# Designing an antibody against the IAA9 PB1 domain

The starting design is an antibody Fv modelled against the PB1 domain of IAA9, an auxin-responsive protein from rice.

Target sequence: ANYVKVKKEGDAIGRKVDLALHSSYDELAATLARMFPTNDHQGEKKMANDDHGDAAGPVVTYEDGDGDWMLVGDVPWDDFARSVKRLKILG

Starting design: VH: EVQLQQSGPELVKPGASVKISCKASGYTSTDYSMNWMKQSPEKSLEWIGEIFPGDGKTTDNQKFKAKATLTVDKSSSTAYMQLKSLTSEDSAVYYCARIPRYYWGQGTSVTVSS VL: DIVLTQSPASLAVSLGQRATISCRASESLRLLSIYVLQWYQQKPGQPPKVLIYAASLLRSGVPARFSGSGSGTDFSLNIHPVEEDDIAMYFCQQLRSSPLTFGGGTKLEIK

Co-folded model of the target and the binder:
């Protein structure tokens, strides 16, 4: 197990994600979407018939090994999984 | 100051091997991967792979798997790339880079002359 | 492998005008709420320098006349107004998946 704390801005309570159960950013994104659903994700995913112009999700940042906050996606998955201390979902 | 200092130019014969070094300073080298890129004379860039100095693990571009071997010496904060069985197609400028925050070495020119 | 196709290969622009460089990806570069595409400037004899990350975010110290836009598979780098210091090669790069790949480059010249 490799638990990482996740907190959404404005939420009183954080959660945990077990990164050992994830092997890609796509898997992490699915987990975060499930843990932090939005009002418009039902039905309004729309069969979005293309994947451009549909990135309405929140910005996710992570604290790296130096304590700096970085943008999730700034490195390949293997780099991220080795360095992440915790996650913060903005907005 | 984050700096990546690469070894100097190499002029080598076909069939030989060369080992390029990249010395990191200004940060804790075991906290970040080291990436290697090839820039051909026509300016195209290709990612060769990366190495994690903390555990020595590599992720390689399959295209370069038989050509390049990545290693690291943690005590000297120095990463290495060995290129073997050199041909004229290997003549290029090679860069090391730390992808997070995007620090690049100055480049190492390798010229394979027949 | 994700293929990045840049266009044009070469571009000549008058000082003070707009330069637009296109990068098209063979598959979506979306990751969560961002697009994982970087733009680089490379002057002769120098390593590449990052201008834009996450498709549209300006790297610290880069002049505001550089901007990035796009989504999904279609991205652009804009330079407005073009200055003499902008003569360089420009590359896009994706970090969405391994192997990391680059566009073929665009040479910008002043006409």
């Amino acid at each position: 197990a490799n638990y990482v704390k996740v907190k959404k801005e404005g939420d009183a309570i954080g959660r945990k994600v077990d990164l050992a159960l994830h092997s890609s950013y796509d898997e992490l994104a699915a987990t975060l979407a499930r843990m932090f659903p939005t009002n418009d994700h039902q039905g309004e995913k729309k069969m979005a018939n293309d994947d451009h112009g549909d990135a309405a999700g929140p910005v996710v940042t992570y604290e790296d090994g130096d304590g700096d906050w970085m943008l999730v996606g700034d490195v390949p998955w293997d780099d991220f999984a080795r360095s992440v201390k915790r996650l913060k979902i903005l907005g | 100051e984050v700096q990546l200092q690469q070894s100097g130019p190499e002029l080598v014969k076909p069939g030989a091997s060369v080992k390029i070094s990249c010395k990191a300073s200004g940060y804790t080298s075991t906290d970040y991967s080291m990436n290697w890129m090839k820039q051909s004379p026509e300016k195209s860039l290709e990612w060769i792979g990366e190495i994690f100095p903390g555990d020595g693990k590599t992720t390689d571009n399959q295209k370069f798997k038989a050509k390049a071997t990545l290693t690291v010496d943690k005590s000297s904060s120095t990463a290495y790339m060995q290129l073997k069985s050199l041909t004229s197609e290997d003549s290029a400028v090679y860069y090391c880079a730390r992808i997070p925050r995007y620090y690049w070495g100055q480049g190492t020119s390798v010229t394979v002359s027949s | 492998d994700i293929v990045l196709t840049q266009s044009p290969a070469s571009l000549a622009v008058s000082l003070g005008q707009r330069a637009t460089i296109s990068c098209r990806a063979s598959e979506s570069l979306r990751l969560l709420s961002i697009y994982v595409l970087q733009w680089y400037q490379q002057k002769p004899g120098q390593p590449p320098k990052v201008l834009i990350y996450a498709a549209s975010l300006l790297r610290s110290g880069v002049p505001a006349r550089f901007s990035g836009s796009g989504s999904g598979t279609d991205f652009s780098l804009n330079i407005h107004p073009v200055e003499e210091d902008d003569i360089a090669m420009y590359f896009c790069q994706q970090l969405r998946s391994s192997p990391l790949t680059f566009g073929g480059g665009t040479k910008l010249e002043i006409k």

H: and L: mark the binder's heavy and light chains, each numbered sequentially, and residues without a prefix belong to the target. The heavy chain faces an acidic surface, where H:Arg101 pairs with Asp68, H:Ser33 hydrogen-bonds to Asp79, and H:Phe52 rests against Asp78, Asp79 and Arg82. The first light-chain loop lies across Tyr25, Ala29, Pro58, Val60 and Leu71, while L:Arg96 pairs with Asp26.

All structures and binding outcomes here are computed, and none is measured. Each design is built from and compared with the reference, meaning the best design so far.

## Design 1: H:Phe52 to Tyr

Does H:Phe52 to Tyr help or hurt?

Prediction: It hurts.

Phenylalanine lies against helical Asp78, Asp79 and Arg82, whereas tyrosine keeps only Arg82. H:Tyr102 also loses its hydrogen bond to the Asp74 backbone. The added hydroxyl may keep the ring from settling against the helix.

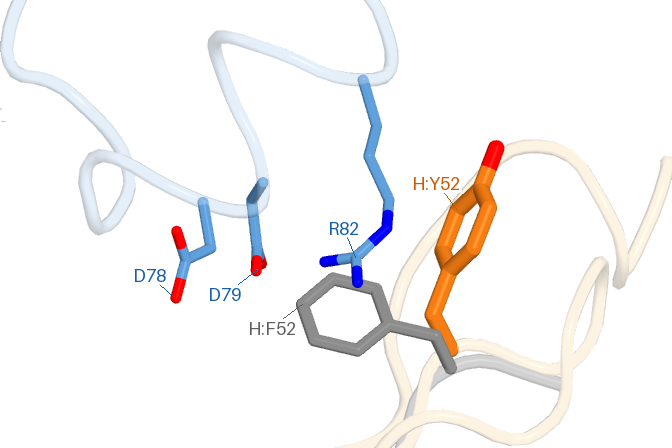
H:Phe52 to Tyr beside Asp78, Asp79 and Arg82, with the old side chain gray, the new one orange and target residues blue. Only one of the repeated predictions is pictured each time, with dashes for its possible hydrogen bonds; the text goes by what most predictions agree on, which may be fewer bonds.

## Design 2: L:Ser28 to Tyr and L:Ala54 to Phe

Is L:Ser28 to Tyr with L:Ala54 to Phe an upgrade over the reference?

Prediction: No, it's a downgrade.

The original small residues only graze Asp51 and Leu71, respectively. Either ring might crowd the interface, but the variant has no reliable pose to show this.

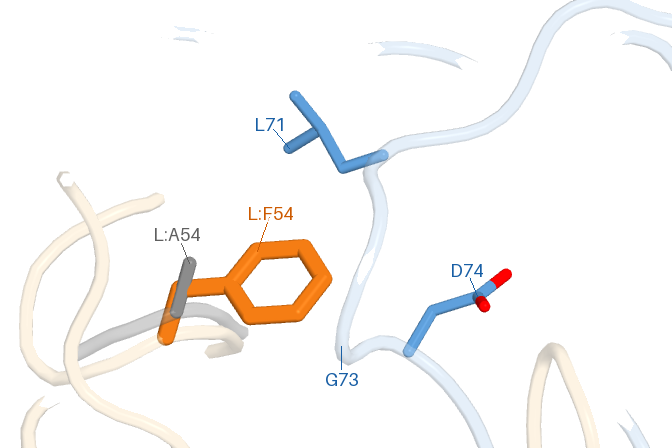
L:Ala54 to Phe with Leu71, Gly73 and Asp74.

## Design 3: L:Leu32 to Gly and L:Tyr53 to Val

Is the variant with L:Leu32 to Gly and L:Tyr53 to Val predicted to bind more strongly?

Prediction: No, it appears to bind more weakly.

In the reference, L:Leu32 covers Ala29 and Val60, and the framework residue L:Tyr53 meets Leu71. Shrinking both plausibly sacrifices hydrophobic contact, though the new pose is uncertain.

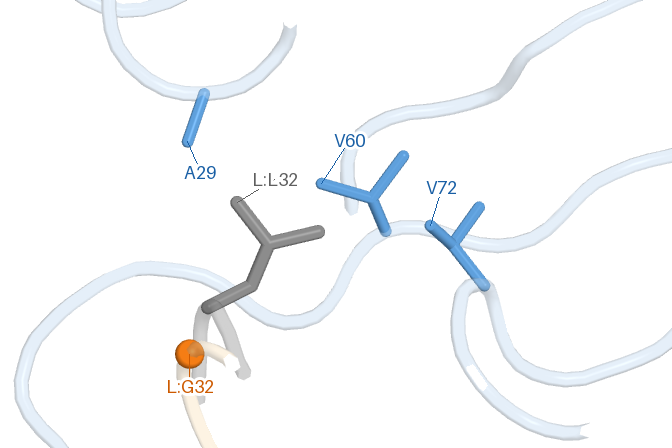
L:Leu32 to Gly with Ala29, Val60 and Val72.

## Design 4: H:Arg101 to Asp and L:Ser33 to Asp

If you tried H:Arg101 to Asp and L:Ser33 to Asp, what would you anticipate for binding?

Prediction: A large decline.

H:Arg101 normally pairs with Asp68 and leans on Met70, while L:Ser33 hydrogen-bonds to the backbone of Pro58 and Val59. The variant cannot be placed reliably. Charge reversal beside Asp68 probably causes repulsion, but the second aspartate may contribute too.

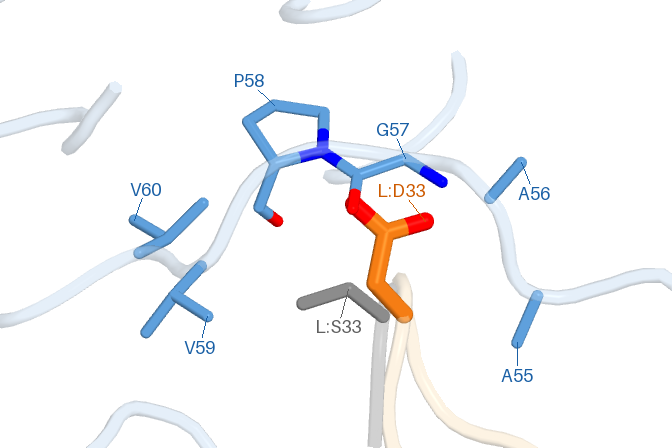
L:Ser33 to Asp beside target residues Ala55 through Val60, with the variant laid onto the earlier design's pose.

## Design 5: L:Ile34 to Phe and L:Tyr53 to Met

Compared with the reference, does L:Ile34 to Phe with L:Tyr53 to Met improve binding?

Prediction: No, binding declines.

Both original residues touch Leu71 on a target strand. The replacements are also hydrophobic, so shape may matter here, although no dependable pose emerges to test that idea.

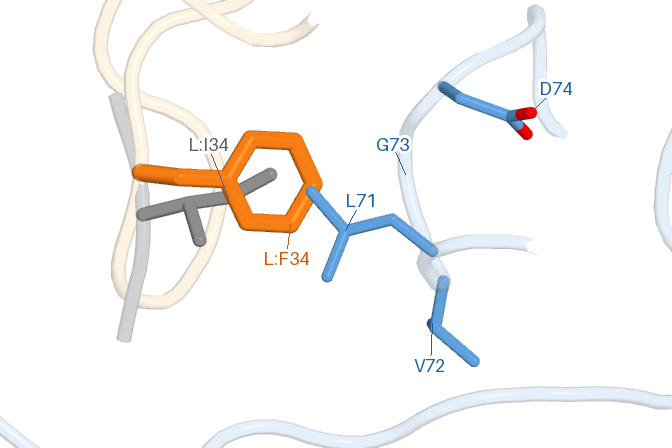
L:Ile34 to Phe with Leu71, Val72, Gly73 and Asp74.

## Design 6: L:Leu32 to Arg

Does L:Leu32 to Arg help or hurt?

Prediction: Neither.

Arginine keeps leucine's contact with Ala29, gives up Val60 and gains a salt bridge to Asp26. Among other shifts, H:Asp31 pairs with Lys85 and L:Ser33 loses its bond to Pro58. The gains and losses seem to cancel, so the starting design remains the reference.

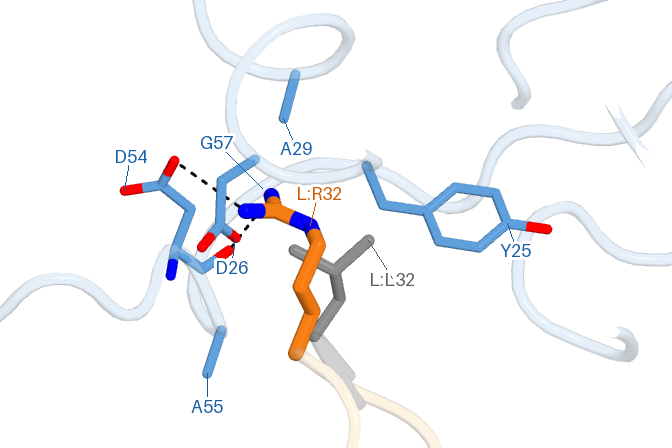
L:Leu32 to Arg near Tyr25, Asp26 and Ala29, with the old binder laid onto the new pose.

## Design 7: L:Leu32 to Tyr and L:Ala54 to Tyr

Is L:Leu32 to Tyr with L:Ala54 to Tyr an upgrade over the reference?

Prediction: No, it's a large downgrade.

One ring replaces the leucine against Ala29 and Val60, and the other replaces the alanine beside Leu71. Rigid rings may fit less easily than a flexible arginine, but with no trustworthy pose, neither change can be singled out.

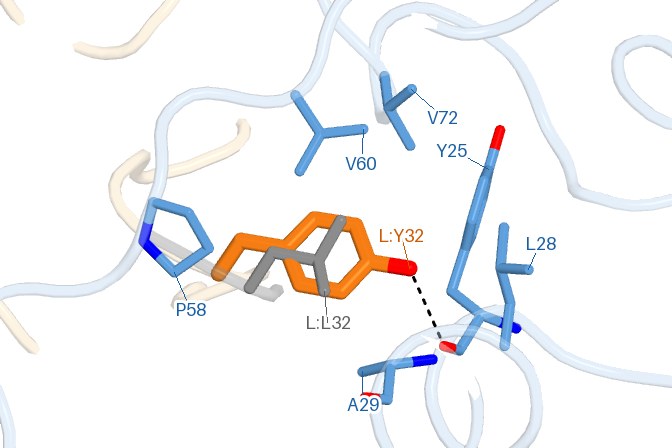
L:Leu32 to Tyr near Tyr25, Ala29, Val60 and Val72.

## Design 8: L:Leu31 to Trp and L:Ser33 to Phe

Is the variant with L:Leu31 to Trp and L:Ser33 to Phe predicted to bind more strongly?

Prediction: No, it appears to bind much more weakly.

L:Leu31 originally meets Tyr25, and L:Ser33 nestles against Gly57 and Pro58. Both replacements add bulk, and phenylalanine has no hydroxyl for hydrogen bonding. Crowding is plausible, though the pose is unresolved.

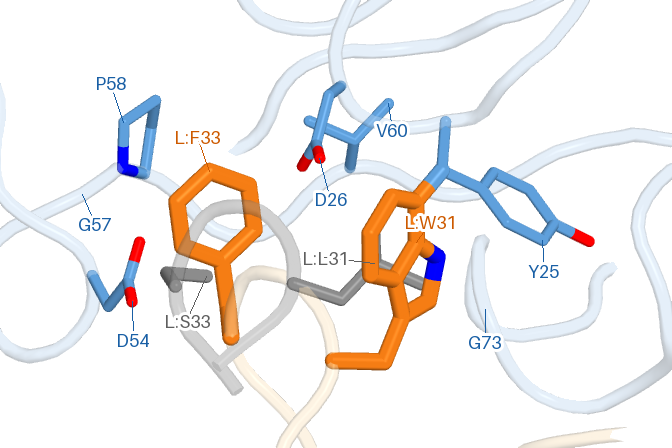
L:Leu31 to Trp and L:Ser33 to Phe near Tyr25, Gly57, Pro58 and Val60.

## Design 9: H:Thr59 to Ile and L:Leu95 to His

If you tried H:Thr59 to Ile and L:Leu95 to His, what would you anticipate for binding?

Prediction: An improvement.

Threonine only brushes Asp78, whereas isoleucine rests against it. At L:95, a leucine skimming Asp74 and Pro76 becomes a histidine that contacts Val75 and Pro76 and hydrogen-bonds to the backbone of Gly73 and Val75. A polar ring seems suited to this loop's exposed backbone, though either change could supply the gain. This design becomes the reference.

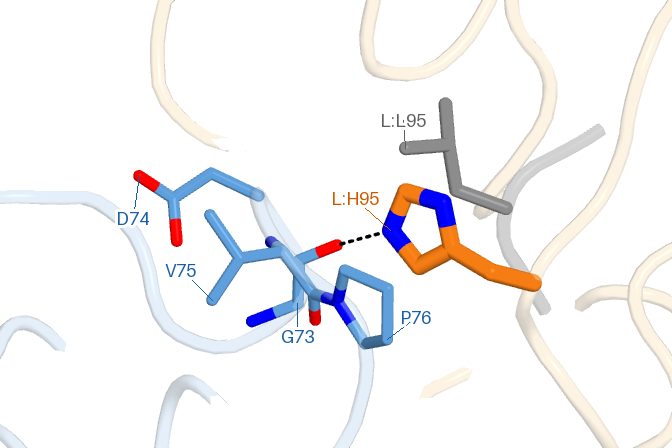
L:Leu95 to His with Gly73, Asp74, Val75 and Pro76.

## Design 10: H:Ile99 to Gly and L:Ser33 to Thr

Compared with the reference, does H:Ile99 to Gly with L:Ser33 to Thr improve binding?

Prediction: No, binding declines.

Glycine gives up isoleucine's contact with Pro76. Threonine touches Gly57 but loses serine's Val59 contact and its bond to the Pro58 backbone. Salt bridges from H:Arg101 to Asp68 and L:Arg96 to Asp26 also vanish, and a new one from H:Arg98 to Asp66 apparently cannot compensate.

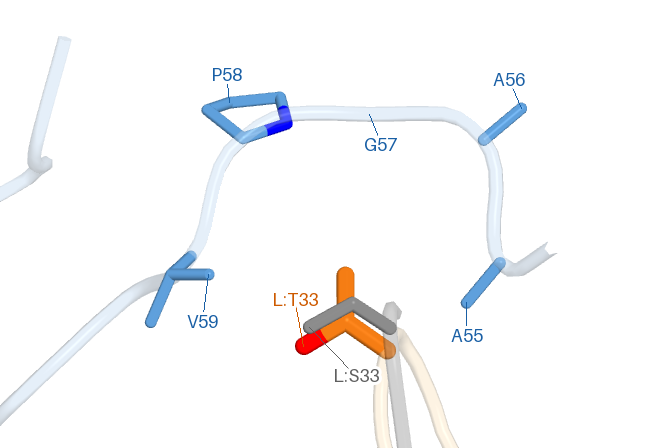
L:Ser33 to Thr beside target residues Ala55 through Val59.

## Design 11: H:Asp31 to Ser and H:Pro100 to Ser

Do H:Asp31 to Ser and H:Pro100 to Ser together help or hurt?

Prediction: They help.

H:Asp31 has no stable contact, and its replacement only grazes Ser83. H:Pro100 touches Val75 and Asp79, while serine merely skims Asp74 and Val75. These contacts do not explain the gain. Removing a negative charge near an acidic surface may help, as might freeing the loop from proline. Both changes enter the reference.

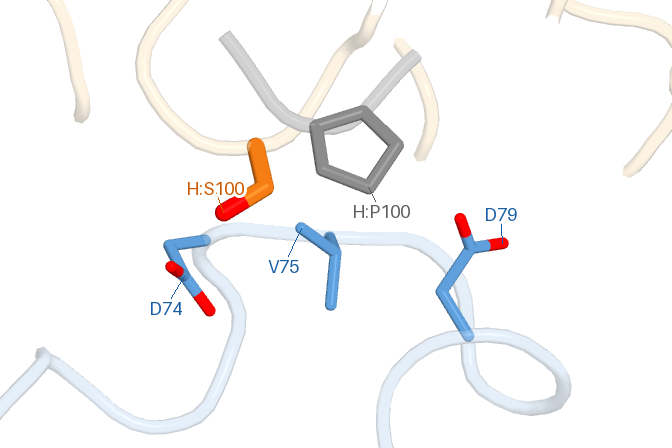
H:Pro100 to Ser with Asp74, Val75 and Asp79.

## Design 12: L:Ser97 to Lys

Is L:Ser97 to Lys an upgrade over the reference?

Prediction: Yes, it's an upgrade.

Serine makes no lasting contact, but the longer, positive lysine reaches helical Asp26, already the partner of L:Arg96. This added salt bridge is the likely benefit. H:Ile99 also settles against Pro76, and L:Ser33 gains a backbone hydrogen bond with Pro58. The lysine joins the reference.

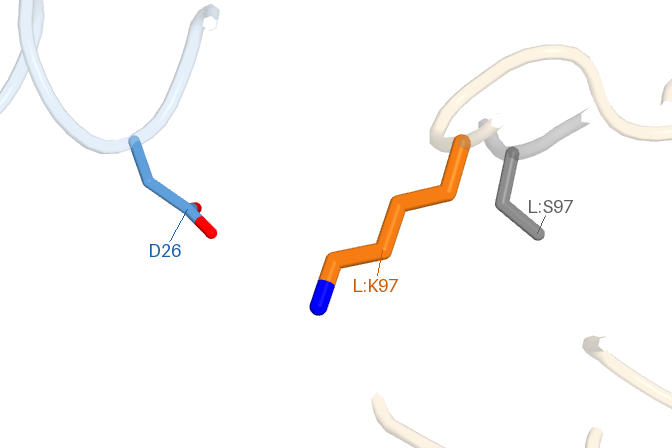
L:Ser97 to Lys with Asp26.

## Design 13: H:Ser100 to Arg

Is the H:Ser100 to Arg variant predicted to bind more strongly?

Prediction: No, it appears comparable.

Where serine skims Val75, arginine pairs with Asp64 and lies against Met70 and Val75. However, neighbouring H:Arg101 loses its own Asp64 and Met70 contacts. One arginine seems simply to take over the other's work, and the reference keeps serine.

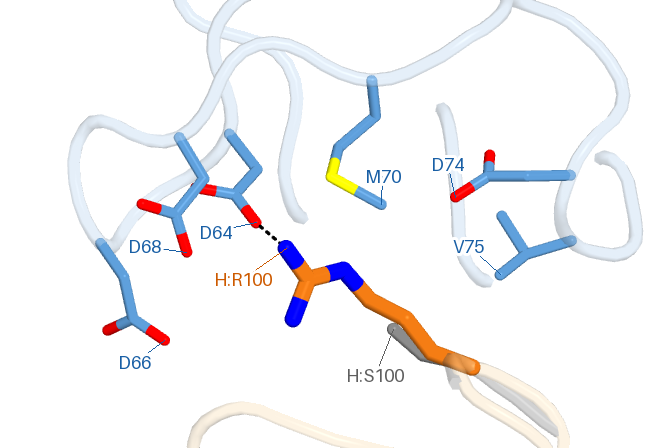
H:Ser100 to Arg near Asp64, Asp68, Met70 and Val75.

## Design 14: L:Arg96 to Val

If you tried L:Arg96 to Val, what would you anticipate for binding?

Prediction: A decline.

Short, uncharged valine loses the salt bridge to Asp26 and finds no other partner. Hydrophobic contacts with Val60, Val72 and Pro76 slip elsewhere, suggesting that the arginine helps seat the binder even with L:Lys97 present.

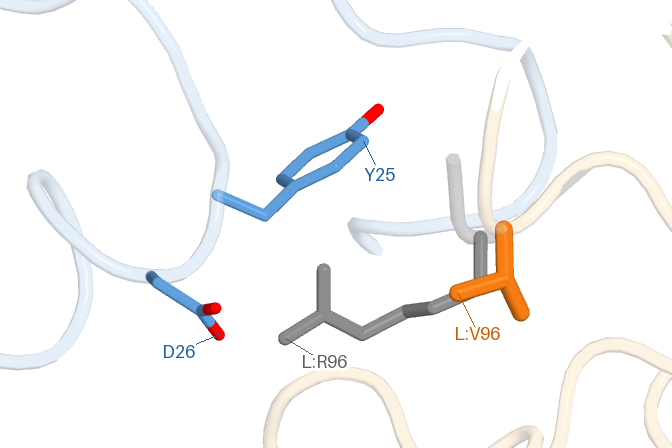
L:Arg96 to Val with Tyr25 and Asp26.

## Design 15: H:Ser33 to Thr

Compared with the reference, does H:Ser33 to Thr improve binding?

Prediction: No, binding declines.

Threonine keeps the hydrogen bond to Asp79 and adds close contact with it. Yet H:Phe52 loses Asp78 and Asp79, and L:Lys97 loses Asp26. The extra methyl group may nudge the binder away from better contacts.

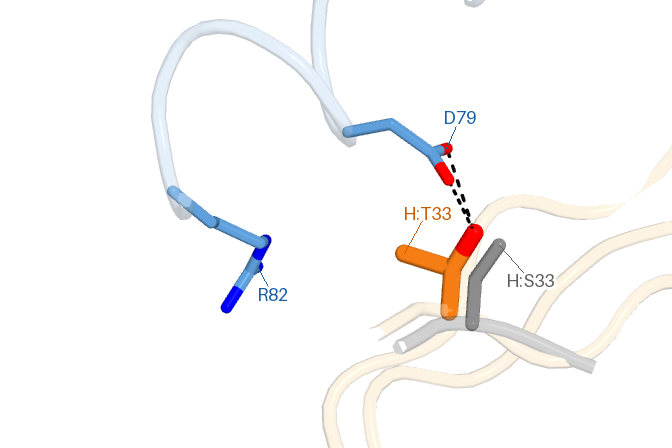
H:Ser33 to Thr with Asp79 and Arg82.

## Design 16: L:Arg30 to Lys and L:Leu32 to Met

Do L:Arg30 to Lys and L:Leu32 to Met together help or hurt?

Prediction: They hurt.

Position L:30 stays peripheral, brushing Asp50 instead of Asp54 and Gly57. Methionine retains leucine's contacts with Ala29, Val60 and Val72. The cost may lie elsewhere, since H:Ile99 loses Pro76, H:Arg101 loses Asp64 and L:Leu31 trades Val72 for Gly73.

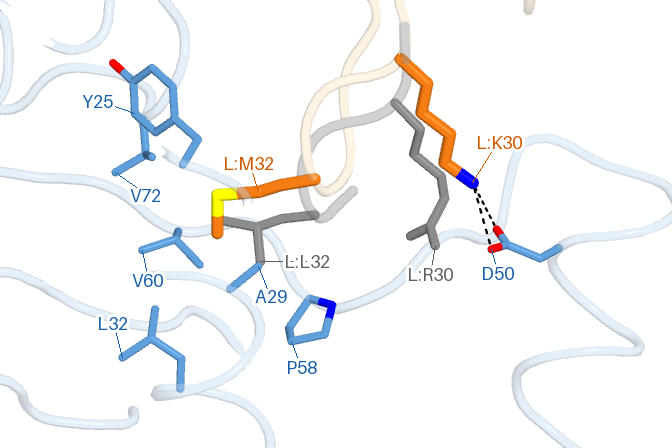
L:Arg30 to Lys and L:Leu32 to Met near Ala29, Asp50, Val60 and Val72.

## Design 17: L:Tyr35 to Glu

Is L:Tyr35 to Glu an upgrade over the reference?

Prediction: No, it's a sideways move.

Tyrosine hydrogen-bonds to the backbone of Gly53 in a target loop, while glutamate makes no steady contact. H:Arg101 also loses Asp64. These losses have no evident cost, suggesting that this edge of the interface is tolerant. The reference keeps tyrosine.

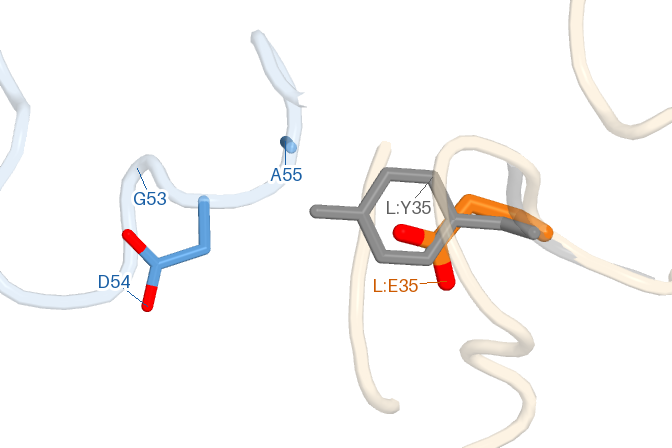
L:Tyr35 to Glu with Gly53, Asp54 and Ala55.

## The best design

Design 12 is the overall best, with a confidently modelled interface and far better predicted binding than the start. It carries H:Asp31 to Ser, H:Thr59 to Ile, H:Pro100 to Ser, L:Leu95 to His and L:Ser97 to Lys.

Final design: VH: EVQLQQSGPELVKPGASVKISCKASGYTSTSYSMNWMKQSPEKSLEWIGEIFPGDGKTIDNQKFKAKATLTVDKSSSTAYMQLKSLTSEDSAVYYCARISRYYWGQGTSVTVSS VL: DIVLTQSPASLAVSLGQRATISCRASESLRLLSIYVLQWYQQKPGQPPKVLIYAASLLRSGVPARFSGSGSGTDFSLNIHPVEEDDIAMYFCQQHRKSPLTFGGGTKLEIK

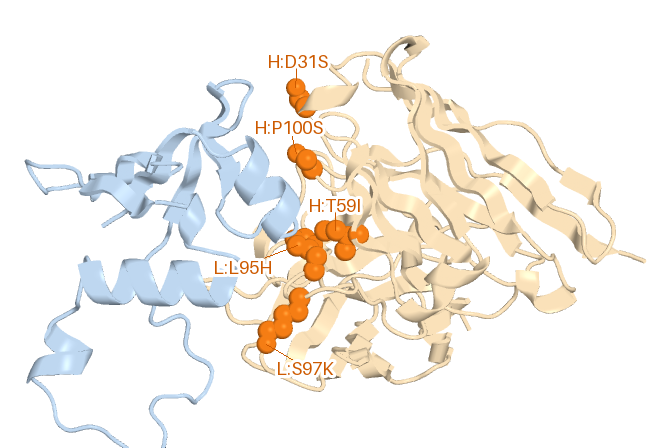
The final complex, with the target pale blue, the binder pale orange and the side chains that differ from the start as orange spheres.

## What this target wants

The predictions favor positive side chains that reach unshared or still accessible acidic groups: L:Arg96 and L:Lys97 at Asp26, and H:Arg101 at Asp64 and Asp68. Extra arginines that displace existing contacts bring no net gain.

Against the helix bearing Asp78, Asp79 and Arg82, they favor phenylalanine at H:52 and a small hydrogen-bonding serine at H:33. The modelled interface also rests on aliphatic residues: L:Leu31 and L:Leu32 around Tyr25, Ala29, Val60 and Val72, L:Ile34 at Leu71, and H:Ile99 at Pro76. L:Ser33 and L:His95 bond to exposed loop backbone. The histidine is supported only together with H:Ile59, and H:Ser31 only together with H:Ser100.

The predictions argue against reversing the charge at H:101, removing it at L:96, or putting new aromatic rings at L:31 to L:34 or L:54, although the reversal and the rings were tested only in paired changes. Around Asp79, even an added hydroxyl or methyl group is predicted to weaken binding.